Substitutions in a minibinder against a disulfide oxidoreductase

The target is a disulfide oxidoreductase from Bacillaceae.

Target sequence: MSSSISFRIYGAEEKCASCVHLPTAKETSEWLEAALVRKFPNSRLQFQYIDIEQTLISEEDQRYAEAIKEEEYFYPLVVLNGEVVGEGNPNLKEITKKVESLTTQSAN

Starting binder: GPAEARREAAKQYIKTGVMRLLKDELDRLVADRPPPSMATRHHIMMRALEFVWEQIDATPDPEENPDAVVRAIAELAAPRLAEIVEEVLN

Co-folded model of the target and the binder:
Amino acid sequence: MSSSISFRIYGAEEKCASCVHLPTAKETSEWLEAALVRKFPNSRLQFQYIDIEQTLISEEDQRYAEAIKEEEYFYPLVVLNGEVVGEGNPNLKEITKKVESLTTQSAN
Amino acid sequence: GPAEARREAAKQYIKTGVMRLLKDELDRLVADRPPPSMATRHHIMMRALEFVWEQIDATPDPEENPDAVVRAIAELAAPRLAEIVEEVLN
């Protein structure tokens, strides 16, 4: 696992009436992917968006979807190599630092 | 460094503890209504979380007694949560 950088981003697409003007979790995921790929053009970053309201097969995906439904975490939930690195309003600067740490470890 | 890591771990611990208490409070505030949708609950709780982080970030040395910080912030956040519920479900 030492060279792989894998994001799984969990979201739900239902909006409340007062939220229709805000980006969806999917749109936030797409923006985050574009920004990180731009910042790390020489790294192989993998991204997968998971809709928590769909049938999920992976035990990991089921666990995070349940945690969101139980309100332990808030979507969009950003998981990097199995570690939660953002929830609700993910912070690009903080996520970038986490990726930098991984690329530094891999280069060594 | 290690002191910074301990401080950040304390903040995450406090966030988790406060939000668990606020989840219980939200359940109580909406108990006599049709249950709000997941999206509506998420919106309410996200606004509450913003306030909670403001309080965590304003707390000096949260790692010294994080359980006391949880109780203090939950007490401050409960009336804010009630305001949010009224605004969203009014």

All structures and binding effects here are computed predictions, not laboratory measurements.

Problem 1. M45, in binder helix 2, rests against target F74. Would the M45->I mutant be predicted to outcompete the starting design?

Solution. No, plausibly it would lose. Isoleucine still meets F74, but binder M19 no longer does. The branched side chain may fit around the ring less well than flexible methionine.

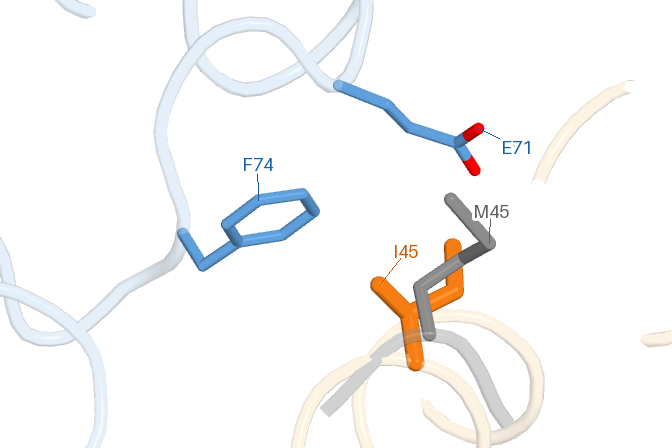
M45->I near target E71 and F74, with the old side chain gray, the new one orange and target residues blue. These views use one predicted model apiece and draw its polar contacts as dashes; a bond that most other predictions lack is treated as absent in the text.

Problem 2. K23, in binder helix 1, hydrogen-bonds to the backbone of target E70 and lies against target E71. Determine whether K23->N retains, exceeds or falls short of the starting design's predicted binding.

Solution. It falls far short. No reliable bound structure emerges. Short, neutral asparagine probably cannot replace lysine beside these acidic residues.

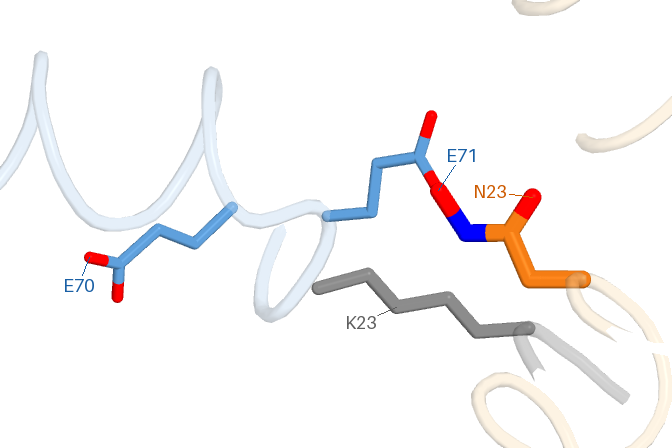
K23->N with target E70 and E71.

Problem 3. M46, in binder helix 2, touches target F74 and G88. Does M46->A hurt predicted binding?

Solution. No, it helps, and A46 is carried forward. Alanine keeps only the G88 contact, while binder T40 gains target C16, and binder H42 gains packing and a backbone hydrogen bond with target I68. Less bulk may let the helix settle closer.

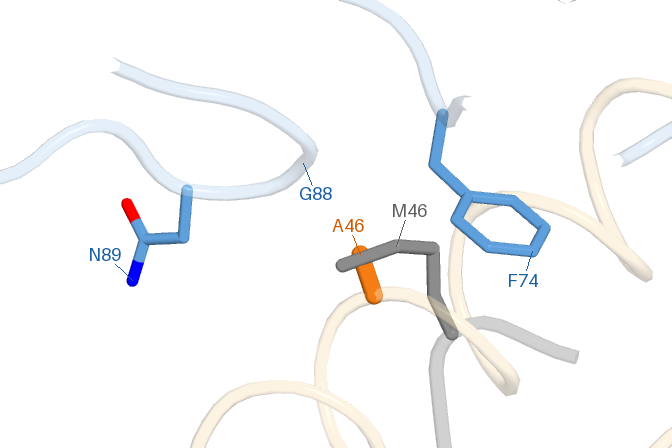
M46->A with target F74, G88 and N89.

Problem 4. T40, in binder helix 2, leans on target C16. Assess whether T40->E damages modelled binding.

Solution. It doesn't; predicted binding is stable, and T40 stays. Glutamate also touches C16, suggesting that this contact does not require threonine.

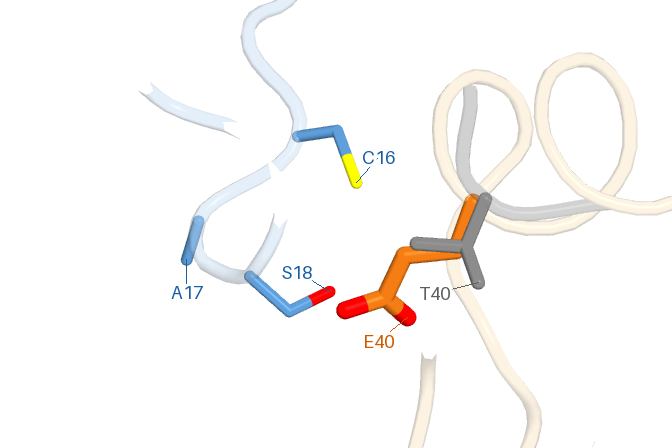
T40->E with target C16, A17 and S18.

Problem 5. Binder loop residue S37 grazes target E14, and binder A46 sits against target G88. Would a mutant with S37->Y and A46->Q be expected to outcompete the best design so far?

Solution. No, plausibly it would lose heavily. The binder cannot be placed with confidence. Glutamine may crowd the space that suits alanine, but tyrosine could also contribute.

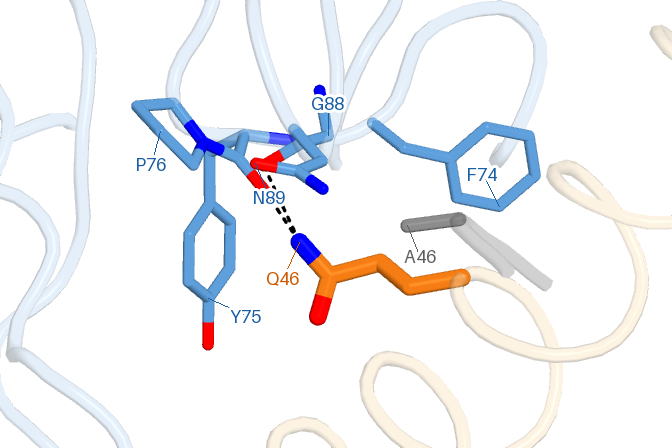
A46->Q with target F74, Y75, G88 and N89.

Problem 6. Q12, in binder helix 1, has no lasting target contact, while V88, in binder helix 3, makes a backbone hydrogen bond to target S18. Determine whether Q12->R with V88->I retains, exceeds or falls short of the predicted binding of the best design so far.

Solution. It exceeds it, and both substitutions are kept. R12 still has no steady partner, I88 preserves the hydrogen bond, and binder R41 adds packing against target E71. These contacts do not reveal which substitution helps.

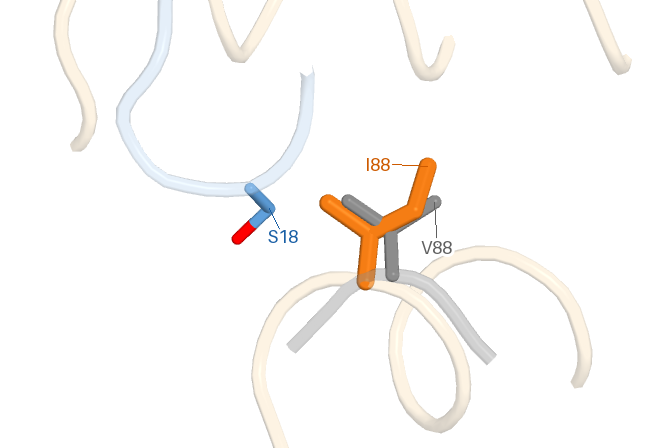
V88->I with target S18.

Problem 7. R41, in binder helix 2, lies along target E71 and forms a salt bridge with it. Does R41->A hurt computed binding?

Solution. Yes, badly. Alanine makes no steady contact, binder K23 loses its bond to target E70, and binder H42 stops packing against target I68. New contacts, from binder K15 to the backbone of target E72 and from binder L49 to target F74, apparently cannot replace the salt bridge.

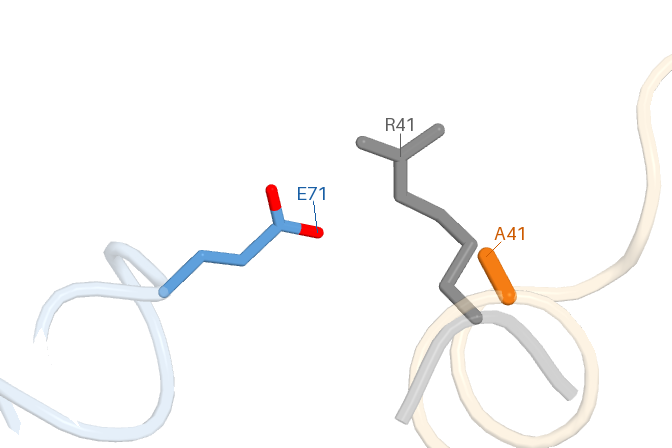
R41->A with target E71.

Problem 8. In binder helix 2, H42 nestles against target I68, F74 and Y75, hydrogen-bonding to the I68 and Y75 backbones. Its neighbor H43 touches target C16 and C19. Assess whether H42->G with H43->L damages predicted binding.

Solution. It does; modelled binding suffers greatly. Glycine holds no contact, leucine meets target L22 instead of the cysteines, and binder E50 leaves target N89. Losing either histidine could be responsible.

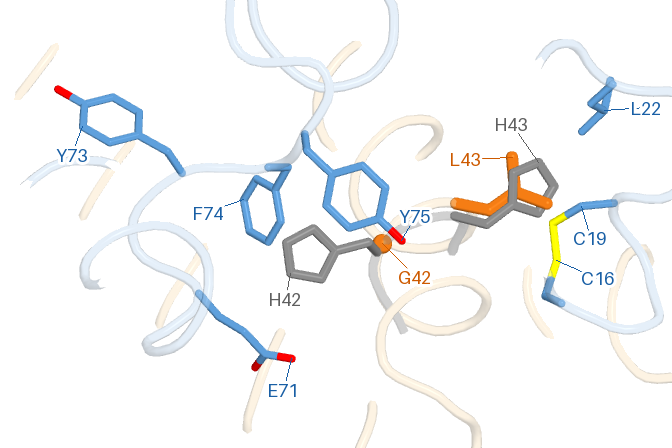
H42->G and H43->L with target C16, C19, L22, F74 and Y75.

Problem 9. Binder T40 now only brushes target C16 and A17, while binder R41 pairs with target E71. Would a mutant with T40->V and R41->T be predicted to outcompete the best design so far?

Solution. No, plausibly it would lose. Valine rests on C16, but threonine scarcely reaches E71. Hydrogen bonds to target E70 and I68 disappear, although binder K23 now forms a salt bridge with E71 and binder M38 meets target Y75. The missing arginine is the likelier cause, given the alanine result at 41.

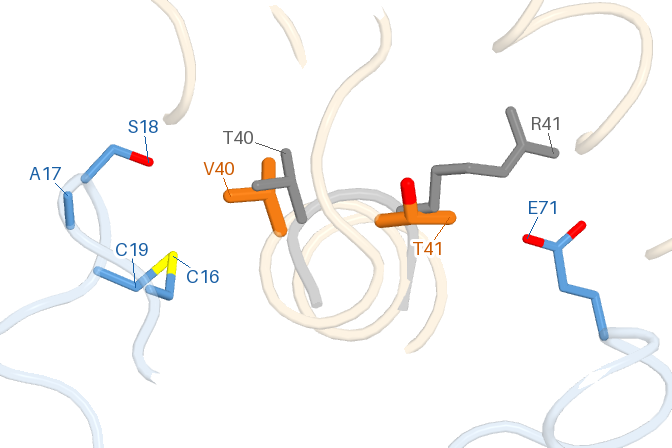
T40->V and R41->T with target C16, A17 and E71.

Problem 10. R41->Q puts a neutral amide in place of the binder's salt-bridge partner for target E71. Determine whether this mutant retains, exceeds or falls short of the computed binding of the best design so far.

Solution. It falls far short. Glutamine finds no stable partner, the bonds to target E70 and I68 vanish, and binder A39 leaves target K15, though a bond to the target E72 backbone appears. With alanine and threonine also faring poorly, this position seems to need arginine's reach and charge.

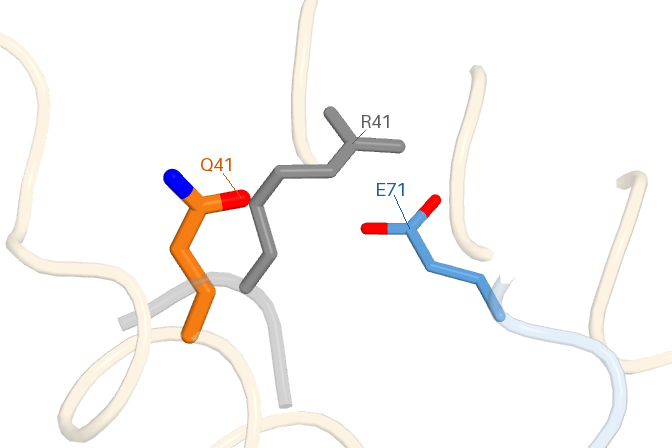
R41->Q with target E71.

Problem 11. S37, in the binder loop, lightly touches target E14. Does S37->K hurt predicted binding?

Solution. No, it is essentially unchanged, and S37 stays. Lysine lies against E14 without forming a salt bridge. Binder K15 gains a bond to the target E72 backbone while binder I88 loses its bond to target S18, perhaps an even trade.

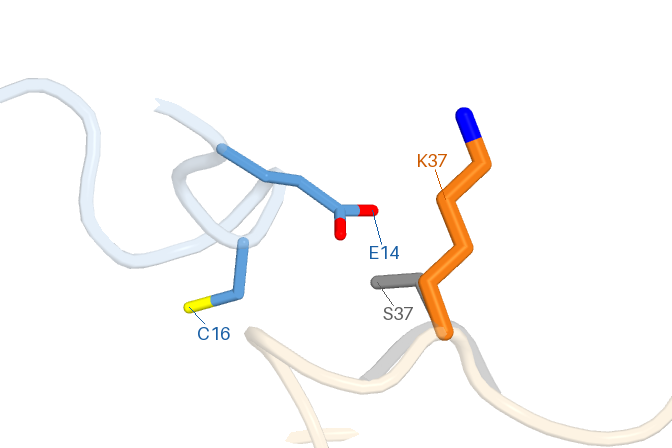
S37->K with target E14 and C16.

Problem 12. E8, in binder helix 1, has no regular target contact. M38, in binder helix 2, skims target A12, E14, I52, E53 and Y75. Assess whether E8->D with M38->G damages modelled binding.

Solution. It does; predicted binding suffers. D8 remains unengaged, and G38 only grazes E14. Binder H42 loses target I68 and binder A46 loses target G88, despite gains at target E72 and F74. Glycine may loosen the helix and remove useful light contacts, though its effect is not isolated.

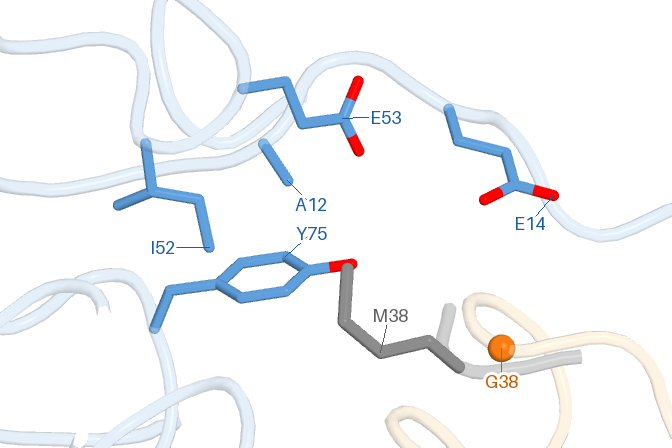
M38->G with target A12, E14, I52, E53 and Y75.

Problem 13. Binder K23 engages target E70 and E71, and L49, in binder helix 2, touches target E87. Would a mutant with K23->I and L49->R be expected to outcompete the best design so far?

Solution. No, plausibly it would lose. The binder docks differently: I23 meets target F74, G88 and N89, while R49 touches target F74 and E71, forming a salt bridge and a backbone hydrogen bond with the latter. Moving the positive charge may draw the binder into a poorer fit.

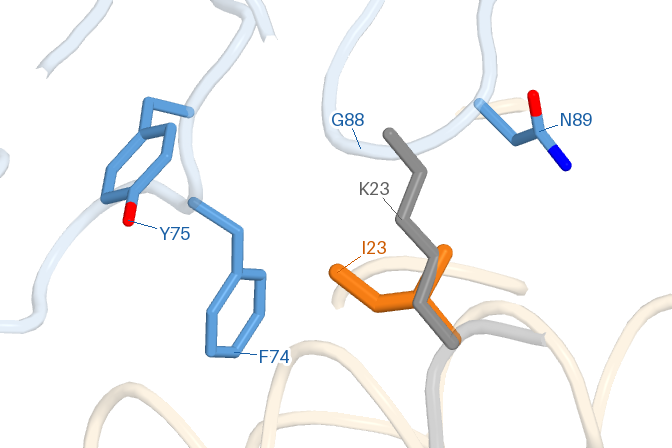
K23->I with target F74, G88 and N89, the old binder overlaid on the new pose.

Problem 14. S37->E places an acid where the binder loop brushes target E14. Determine whether this mutant retains, exceeds or falls short of the predicted binding of the best design so far.

Solution. It retains it, and serine again stays. Glutamate sits near the like-charged E14 at no evident cost. Since lysine is also tolerated, the position is probably exposed enough for water to screen either charge.

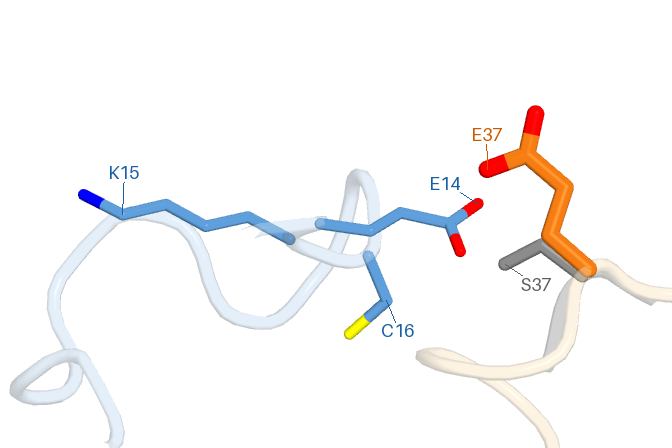
S37->E with target E14, K15 and C16.

Problem 15. Binder H42 fits among target I68, F74 and Y75, bonding to the I68 and Y75 backbones. Does H42->W hurt computed binding?

Solution. Yes, severely. The prediction yields no trustworthy complex. Tryptophan's double ring is probably too large for this site.

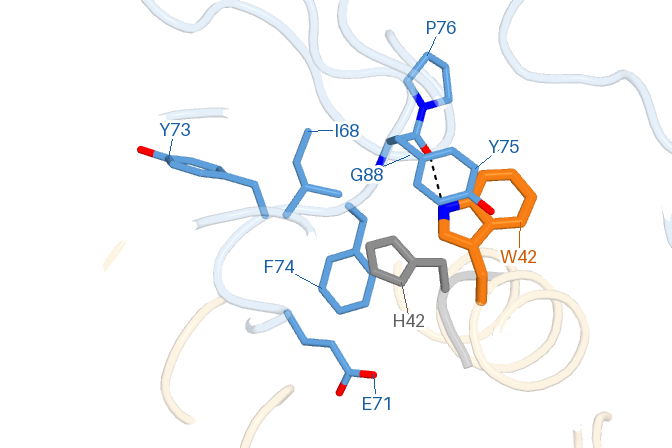
H42->W with target I68, Y73, F74 and Y75.

Problem 16. H42->N replaces the same binder ring, beside target I68, F74 and Y75, with an amide. Assess whether it damages modelled binding.

Solution. It doesn't; predicted binding improves greatly, and N42 is kept. Asparagine gives up I68 but still touches F74 and Y75 and bonds to the Y75 backbone. The contacts alone do not explain the gain. A compact polar group may make that bond with less strain, whereas glycine has no side chain to offer and tryptophan may not fit.

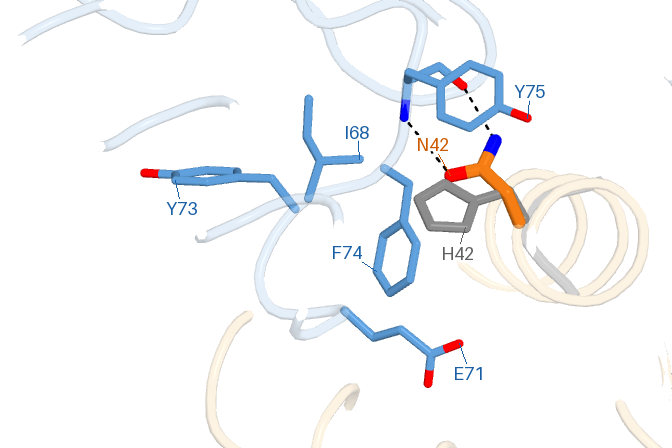
H42->N with target I68, F74 and Y75.

The best design overall carries Q12->R, H42->N, M46->A and V88->I, and is predicted to bind far better than the start.

Final binder: GPAEARREAAKRYIKTGVMRLLKDELDRLVADRPPPSMATRNHIMARALEFVWEQIDATPDPEENPDAVVRAIAELAAPRLAEIVEEILN

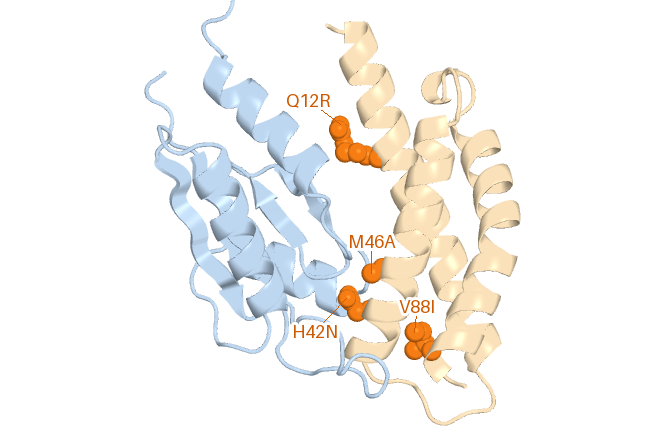
The final complex, with the target pale blue, the binder pale orange and side chains that differ from the start as orange spheres.

The predictions favor a binder whose helix 2 carries most of the interface: compact, polar N42 at the target Y75 backbone, small A46 against target G88, and flexible M45 joining binder M19 on target F74. Binder H43 covers target C16 and C19, though it is never tested alone. Long, positive side chains at binder positions 23 and 41 suit target E70 and E71. Binder R12 and I88 are favored as a pair, while position 37 accepts either charge and position 40 accepts glutamate.

In the binder, the predictions argue against neutral replacements at 23 or 41, tryptophan at 42, isoleucine at 45 and bulk at 46. Glycine at 38 or 42 also looks unfavorable, although that evidence comes only from double mutants.